# Design review: an antibody Fv against a Bacillales ferredoxin-domain protein

## The starting design and how it sat

The starting design was an antibody Fv directed at a (2Fe-2S) ferredoxin domain-containing protein from Bacillales. Every structure here, and every gain, loss or lack of change, was a computational estimate rather than a measurement.

Target sequence: MDLEGRSDHFLMCHGKSCTRKGAEAVTNVIRETLAERDPAKTVHTTKTWCNGQCKHGPIVILYPKGTWYRSLTPILAKQLVLATLQQQPFFNHRFYRYTKGRFQKENDPKEG

Starting design: VH: EVQLVESGGGLVKPGGSLKLSCAASGFDIDDYHMSWVRQTPEKRLEWVAMIKAGSDKKYYPDSVKGRFTISRDNAKNTLYLQMSSLRSEDTAMYYCARIGNLFGFDYWGQGTLVTVSA VL: DIQMTQSPASQSASLGESVTITCLASQTDSDFVAWYQQKPGKSPQLLIYALSTLEDGVPSRFSGSGSGTKFSFKISSLQAEDFVSYYCQQSLGHRWTFGGGTKLEIK

Predicted starting complex, target first:
């Protein structure tokens, strides 16, 4: 596998708690969507062990941007892939960003 | 609470210029793609400008390219649309809009009316 | 450039009925489709994004579907507040195109 052609990398948690909460279904959708929509193979995926946030699982991390997503569902995972392929931010269930040399926790989403 | 408030609309003669402002609150304007969308008197919706989150990259349809410039001031949390060489077909309600997930416009201001008439 | 042909331009219906509004795009890309409601004197309001995903707080009687170049928006069990205008929108290549709109009127 050649990393020079990659722009993004999903690190998908398969620790015990994330797996119990549905990480396999999330991973399947991510990989299936990439197989269909990323013929140039610009996005890589890796299953990982526990990352310390499994109580909020399933967790997916978008590397190298450093964005963490919590409590993903198959629908949200597909949307995350589509946004990533278009180089646009994805906001649903985003709970950490890496900006200005630090991880920053997200403010509460849409409260109207 | 997310809010977008436009101002600066008015009556202007053909060939004239006008600068619209959109004050944003409840979110950091630099974190989202931001856009201007107009609605003509015939009620058609037309996208007129977008500026990307965290950058100065800008996009325009051919109908306004070269005449309109979108910009933002992150310190004031304010989006701008500079319009020049205005034509009668630019008459519309101009909305400031935030681009959310998968390019949907998830929040809109109330609009500011621009009338181009002799 | 994407062109969006929305039909019908207007539609009469009765309370409790269902209606379907259609948009045809000139180019294929079904993932970046949104639907908006606009009440008289108000700005548009996002109902559906990503073809079929309801925005938070939007009643389940609204739905979206489609594939290829054809997209449908359905309102089931019409309520009095639903008799307003609706717009489709597609995005491709950092460009946005709206359909011409559909005004829904009570019969």
């Amino acid at each position: 596998m050649d990393l020079e052609g990659r722009s993004d990398h999903f690190l998908m948690c398969h620790g015990k708690s994330c797996t119990r909460k549905g990480a396999e279904a999330v991973t399947n959708v991510i990989r299936e969507t990439l197989a269909e929509r990323d013929p140039a193979k610009t996005v890589h995926t890796t299953k990982t062990w526990c990352n310390g946030q499994c109580k909020h699982g399933p967790i997916v991390i978008l590397y190298p941007k450093g964005t963490w997503y919590r409590s993903l569902t198959p629908i949200l995972a597909k949307q995350l892939v589509l946004a990533t392929l278009q180089q646009q931010p994805f906001f649903n269930h985003r709970f950490y960003r890496y900006t200005k040399g630090r991880f920053q926790k997200e403010n509460d989403p849409k409260e109207g | 609470e997310v809010q977008l408030v436009e101002s600066g609309g008015g009556l202007v003669k053909p060939g004239g210029s006008l600068k619209l402002s959109c004050a944003a609150s409840g979110f950091d304007i630099d974190d989202y793609h931001m856009s201007w969308v107009r609605q003509t008197p015939e009620k058609r919706l037309e996208w007129v400008a977008m500026i990307k989150a965290g950058s100065d990259k800008k996009y325009y349809p051919d109908s306004v390219k070269g005449r309109f410039t979108i910009s933002r001031d992150n310190a004031k949390n304010t989006l701008y649309l500079q319009m020049s060489s205005l034509r009668s077909e630019d008459t519309a309600m101009y909305y400031c809009a935030r681009i959310g997930n998968l390019f949907g416009f998830d929040y809109w201001g109330q609009g500011t009316l621009v009338t181009v008439s002799a | 450039d994407i062109q969006m042909t929305q039909s019908p331009a207007s539609q009469s219906a009765s309370l409790g009925e269902s209606v379907t509004i259609t948009c045809l795009a000139s180019q294929t890309d079904s993932d970046f489709v949104a639907w908006y409601q606009q009440k008289p004197g108000k700005s548009p309001q996002l109902l559906i994004y990503a073809l079929s995903t309801l925005e938070d707080g939007v009643p389940s009687r609204f739905s979206g579907s489609g594939s290829g170049t054809k997209f449908s928006f359905k309102i089931s069990s019409l309520q009095a507040e639903d008799f307003v205008s609706y717009y489709c929108q597609q995005s491709l290549g950092h460009r946005w195109t709206f359909g011409g709109g559909t005004k829904l009127e009570i019969k």

Residues are numbered sequentially along each chain, not by an antibody numbering scheme.

CDR-H3 lay across a target helix and the loop following it. Heavy-chain Leu102 rested on the helix at Gln79 and Leu82, while heavy-chain Asn101, Phe103 and Tyr32 engaged the loop from Gln88 to Asn92. Light-chain Phe32 covered target Leu82 and Gln86, and light-chain Tyr49 and Thr53 hydrogen-bonded to target Asn92 and Gln79, respectively. Salt bridges joined heavy-chain Asp31 to target Arg97, light-chain Asp31 to target Arg37, and light-chain Glu55 to target Lys110.

Each candidate was built on, and compared with, the best design so far, called the reference.

## CDR-H1 and the base of CDR-H3

Heavy-chain His33Asp was predicted to improve binding and became the reference. Both histidine and aspartate only grazed target Gln88 and Pro89, but heavy-chain Lys52 gained a hydrogen bond to the backbone of target Gln87. The benefit may therefore have been indirect, with the carboxylate helping to position that lysine.

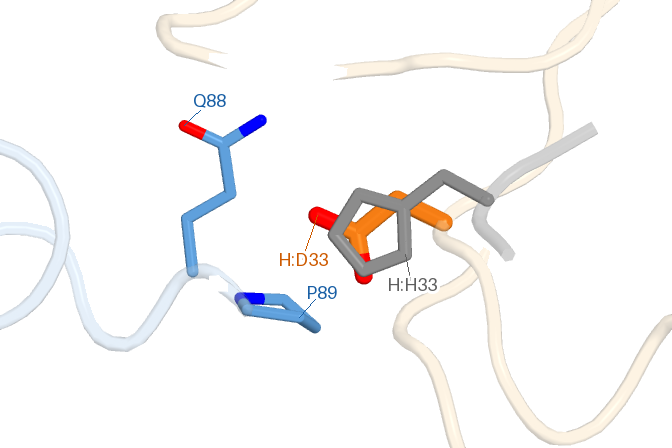
Heavy-chain His33Asp beside target Gln88 and Pro89, with the old side chain gray, the new one orange and target residues blue. Throughout, dashed lines are the polar contacts of just the one model drawn; only those that persist from model to model count as bonds in the text.

The next candidate, heavy-chain Tyr32Trp+Tyr107Arg, was predicted to be helpful, and both mutations were carried forward. In CDR-H1, the larger tryptophan ring kept the packing on target Phe91 and also reached Lys110. In CDR-H3, arginine formed a salt bridge with target Glu111, where tyrosine had made no lasting contact. Heavy-chain Val2, Lys52 and Arg98 gained contacts with target Glu111, Gln87 and the Lys110 backbone, respectively, while light-chain Asp56 left Lys110. A better hold on the target's C-terminal end was a plausible cause, though this comparison could not divide the credit.

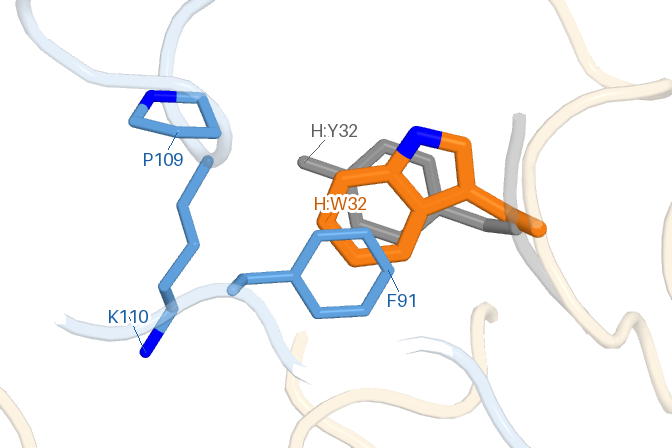
Heavy-chain Tyr32Trp with target Phe91, Pro109 and Lys110.

Heavy-chain Ile99Asp was predicted to impair binding severely and was dropped. The CDR-H3 isoleucine had only brushed target Gln88 and Phe91, yet without it the complex could not be modelled reliably. Its hydrophobic bulk may have supported the loop in a way a short, charged side chain could not.

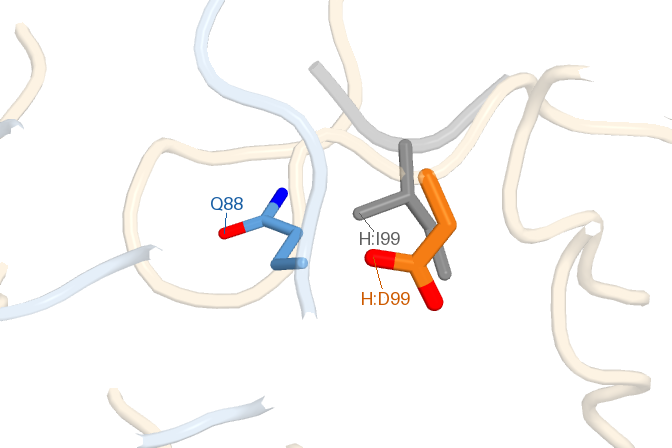
Heavy-chain Ile99Asp near target Gln88, with the variant laid onto the earlier design's pose.

## CDR-L2 and the tip of CDR-H3

Light-chain Leu51Ala was set aside, as it was predicted to be very harmful. Neither residue held a persistent target contact from this CDR-L2 position, and the only loss was heavy-chain Lys52's packing against target Gln87. The contacts did not explain so large an effect.

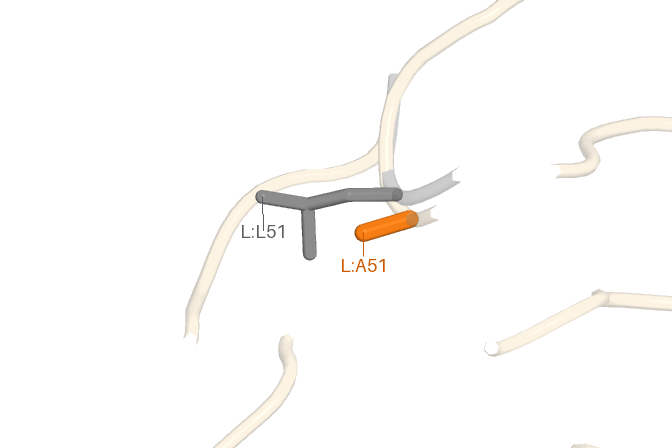
Light-chain Leu51Ala, with no target residue close enough to be drawn.

Heavy-chain Leu102Phe was also predicted to impair binding greatly. Phenylalanine still lay against target Gln79, Leu82 and Phe90, but the backbone at heavy-chain positions 102 and 103 no longer hydrogen-bonded to target Gln88. Heavy-chain Lys52's packing on target Gln87 and heavy-chain Arg107's salt bridge went too. The bulkier ring may have pushed CDR-H3 out of position, and leucine stayed.

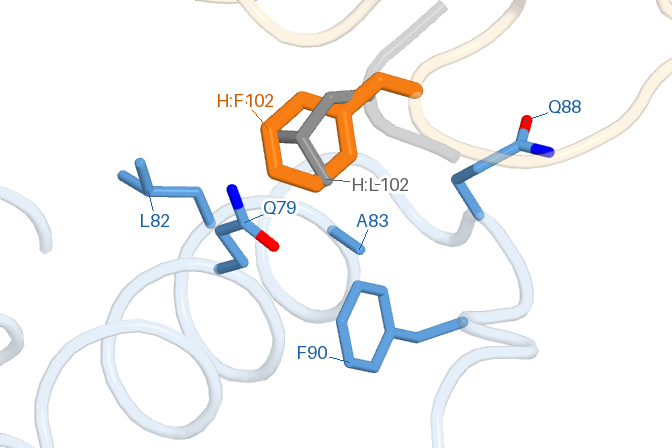
Heavy-chain Leu102Phe among target Gln79, Leu82, Ala83, Gln88 and Phe90.

With heavy-chain Leu102Thr, the prediction was again strongly harmful, and the reference stood. No dependable binding pose emerged. Threonine is shorter and more polar than leucine, so it probably left the largely hydrophobic patch at target Leu82 and Phe90 poorly filled.

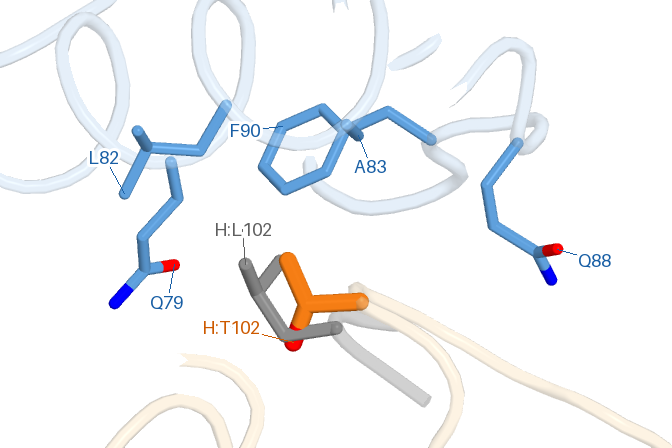
Heavy-chain Leu102Thr among target Gln79, Leu82, Ala83, Gln88 and Phe90.

## Around target Arg97 and Asn92

Heavy-chain Asp31Tyr was predicted to be harmless, but brought no gain and was not adopted. This CDR-H1 position gave up its salt bridge to target Arg97, kept its packing there and added target Thr99. Heavy-chain Arg107's salt bridge disappeared, as did the packing of heavy-chain Lys52 on target Gln87 and light-chain His94 on target Gln86. The ring may have compensated, or these contacts may have contributed little.

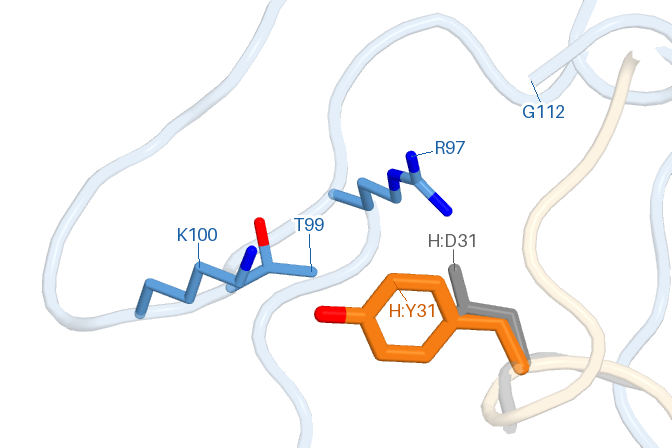
Heavy-chain Asp31Tyr with target Arg97, Thr99, Lys100 and Gly112.

Heavy-chain Asn101Tyr was predicted to be highly harmful and went no further. In CDR-H3, asparagine had nestled against target Phe90 and Phe91, hydrogen-bonding to the Phe91 backbone and to Asn92. The tyrosine candidate could not be placed with confidence, perhaps because the ring was too large for this close polar fit.

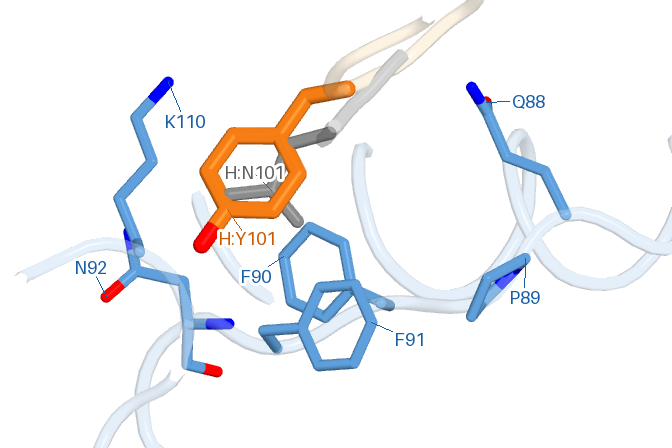
Heavy-chain Asn101Tyr with target Gln88 through Asn92 and Lys110.

Light-chain Tyr49Leu was predicted to impair binding sharply, so tyrosine remained. This framework residue had hydrogen-bonded to target Asn92, which leucine's side chain cannot do. The resulting pose was uncertain, and loss of the hydroxyl, the ring or both could have been responsible.

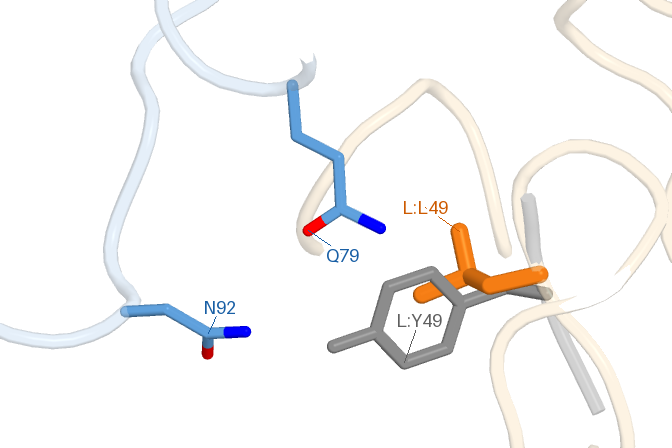
Light-chain Tyr49Leu with target Gln79 and Asn92.

Heavy-chain Asn101Asp was predicted to improve binding and became the new reference. Aspartate kept asparagine's contacts with target Phe90, Phe91 and Asn92, added a hydrogen bond to the Asn92 backbone, and both packed against and formed a salt bridge with target Lys110. Heavy-chain Arg107 gained a hydrogen bond to that lysine's backbone. Light-chain Glu55 lost its own bridge to the lysine, and the packing by heavy-chain Lys52 and light-chain His94 lapsed. Unlike tyrosine, aspartate preserved the compact shape, and its charge apparently suited a site lined by backbone amides and a lysine.

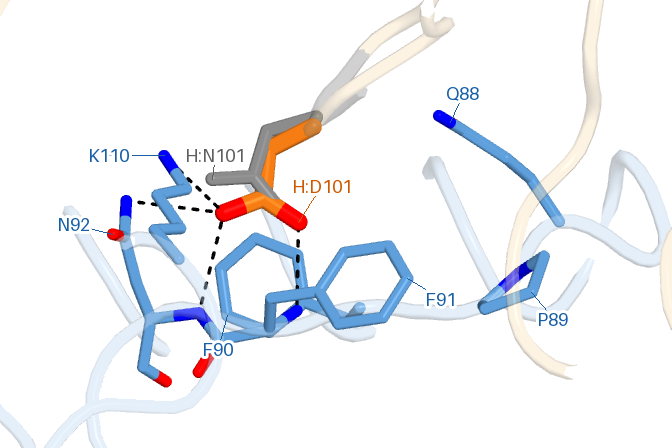
Heavy-chain Asn101Asp with target Gln88 through Asn92 and Lys110.

## Along the target's helix, loop and C-terminal end

Heavy-chain Phe103Leu + light-chain Ala50Thr was predicted to be very harmful, and neither mutation was kept. The CDR-H3 phenylalanine had covered target Gln86 and Gln88, and the CDR-L2 alanine had sat against target Gln79. With no trustworthy pose, a lost aromatic surface and crowding by threonine were both possible causes.

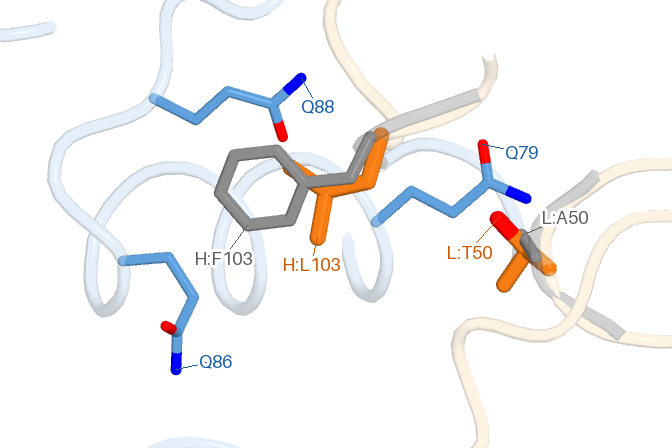
Heavy-chain Phe103Leu + light-chain Ala50Thr with target Gln79, Gln86 and Gln88, the variant laid onto the earlier design's pose.

For light-chain Tyr49His, the prediction was a large impairment of binding, leaving the reference unchanged. The pose was again unresolved. Histidine is aromatic and can hydrogen-bond, but is shorter than tyrosine. Together with the leucine result, this suggested that reaching target Asn92 took tyrosine's full length and polar tip.

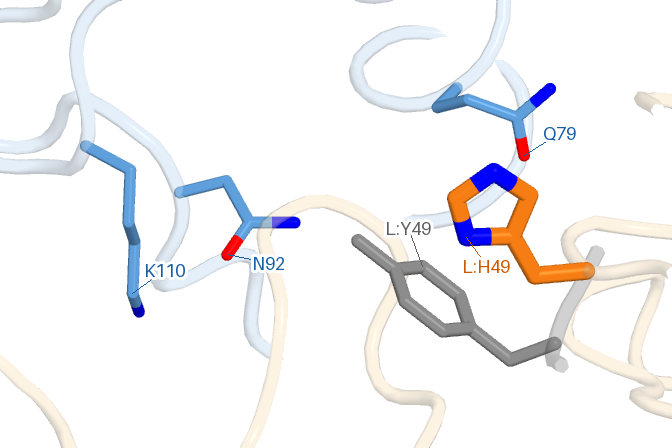
Light-chain Tyr49His with target Gln79, Asn92 and Lys110.

The reversion heavy-chain Trp32Tyr was predicted to impair binding markedly, so tryptophan stayed. It had spanned target Phe91, Pro109 and Lys110, whereas tyrosine reached only Phe91. Heavy-chain Val2 and Arg98 lost their hold on target Glu111 and Lys110, and a hydrogen bond from heavy-chain Asp101 to target Asn92 disappeared. New packing of heavy-chain Leu102 on target Ala83 did not compensate. This isolated tryptophan's value in the current reference, where it seemed to hold the target's C-terminal end against the antibody.

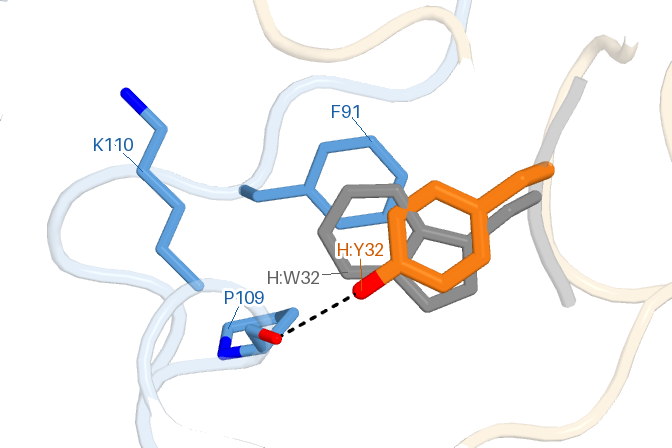
Heavy-chain Trp32Tyr with target Phe91, Pro109 and Lys110.

Heavy-chain Leu102Glu was predicted to be severely harmful and was discarded. The model found no convincing arrangement, probably because burying a carboxylate against target Leu82 and Phe90 is costly. Alongside phenylalanine and threonine, this pointed to a site selective for both shape and hydrophobicity.

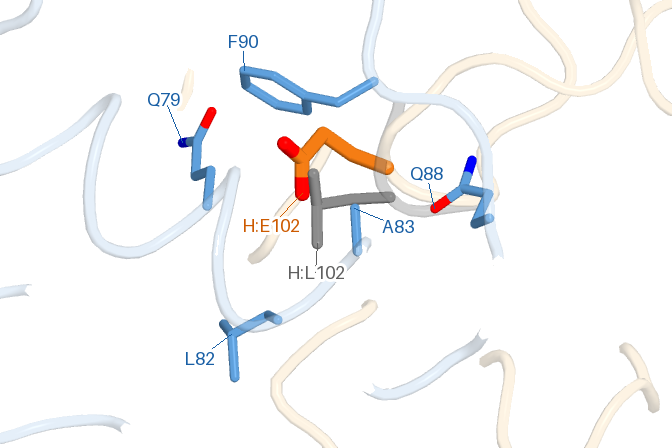
Heavy-chain Leu102Glu among target Gln79, Leu82, Ala83, Gln88 and Phe90, the variant laid onto the earlier design's pose.

Combining heavy-chain Trp32Tyr + light-chain Phe32Tyr was predicted to impair binding greatly, and the pair was dropped. The CDR-L1 phenylalanine had rested on target Leu82 and Gln86, but the new pose was too uncertain to interpret. Because the heavy-chain reversion was already strongly unfavorable alone, the effect of the added light-chain hydroxyl remained unknown.

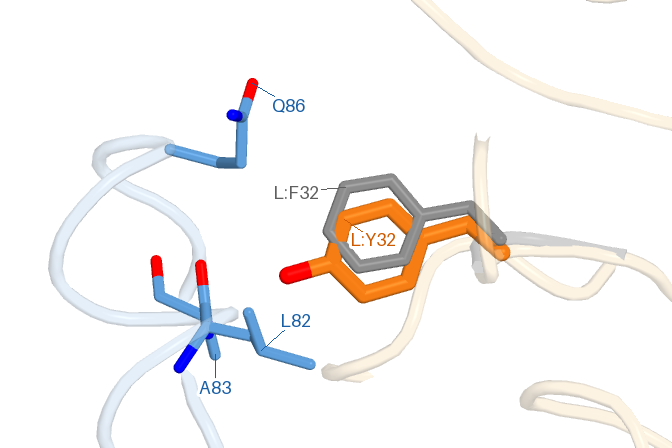
Light-chain Phe32Tyr with target Leu82, Ala83 and Gln86, the variant laid onto the earlier design's pose.

Light-chain Thr53Leu was predicted to be very harmful and was not retained. The CDR-L2 threonine had hydrogen-bonded to target Gln79, and its replacement gave no reliable pose. Leucine removed the hydroxyl and added bulk, either of which could have disturbed the fit against the helix.

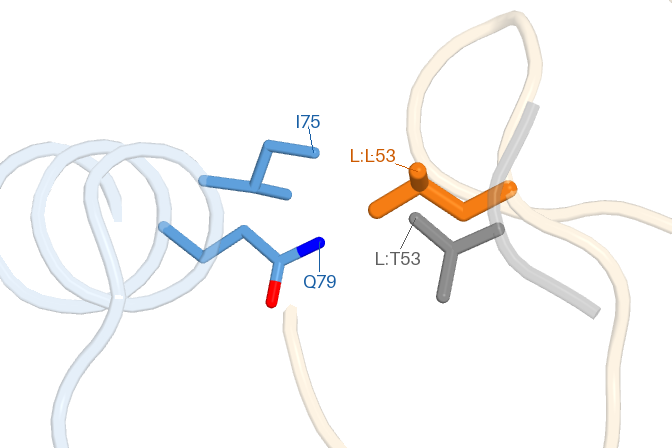
Light-chain Thr53Leu with target Ile75 and Gln79.

Heavy-chain Arg98Gly+Gly100Asn was predicted to impair binding heavily, and the reference was kept. In CDR-H3, arginine had hydrogen-bonded to the backbone of target Lys110, and the glycine backbone to target Gln88. The candidate could not be positioned with any certainty. Removing the arginine or restricting the backbone at the glycine might each have deformed the loop, and the two were not separated.

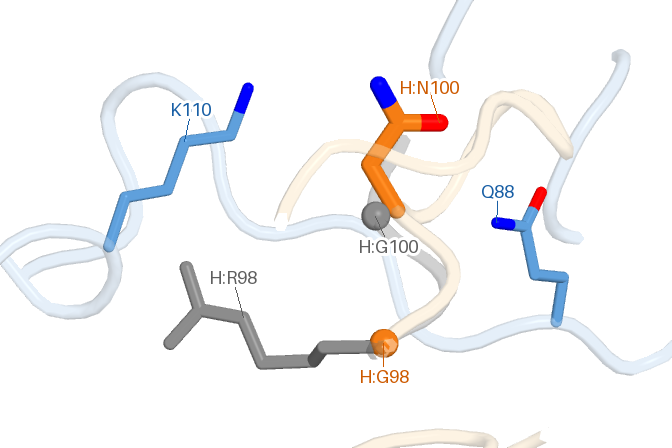
Heavy-chain Arg98Gly+Gly100Asn with target Gln88 and Lys110, the variant laid onto the earlier design's pose.

## The resulting design

The best design overall carried heavy-chain Tyr32Trp+His33Asp+Asn101Asp+Tyr107Arg and an unchanged light chain. It was predicted to bind far better than the starting design, and its interface was modelled with confidence.

Final design: VH: EVQLVESGGGLVKPGGSLKLSCAASGFDIDDWDMSWVRQTPEKRLEWVAMIKAGSDKKYYPDSVKGRFTISRDNAKNTLYLQMSSLRSEDTAMYYCARIGDLFGFDRWGQGTLVTVSA VL: DIQMTQSPASQSASLGESVTITCLASQTDSDFVAWYQQKPGKSPQLLIYALSTLEDGVPSRFSGSGSGTKFSFKISSLQAEDFVSYYCQQSLGHRWTFGGGTKLEIK

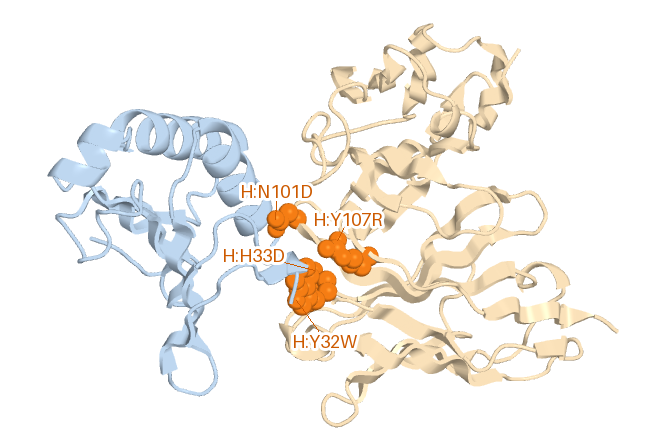
The whole final complex, with the target pale blue, the binder pale orange and side chains that differ from the start as orange spheres.

## What this target wants

The predictions favored a closely fitted CDR-H3. Heavy-chain position 101 did best with a compact acid facing the target's Phe91 and Asn92 backbone and Lys110. Position 102 favored leucine against target Leu82 and Phe90, with the CDR-H3 backbone close enough to hydrogen-bond to target Gln88. In CDR-H1, tryptophan at heavy-chain 32 linked target Phe91 to Pro109 and Lys110, and aspartate at 33 helped, perhaps indirectly. Heavy-chain Arg107 complemented target Glu111 but was never tested alone. Heavy-chain 31 accepted either aspartate or tyrosine.

On the light chain, the predictions favored hydroxyl-bearing side chains of the original size: Tyr49 for target Asn92 and Thr53 for target Gln79.

They argued against a bulky ring at heavy-chain 101, against aromatic, small polar or acidic residues at heavy-chain 102, and against assuming that residues with little target contact, such as heavy-chain Ile99 and light-chain Leu51, are free to change. Heavy-chain Arg98, Gly100 and Phe103 and light-chain Phe32 and Ala50 were changed only in unfavorable pairs, so keeping them was the cautious reading of the predictions.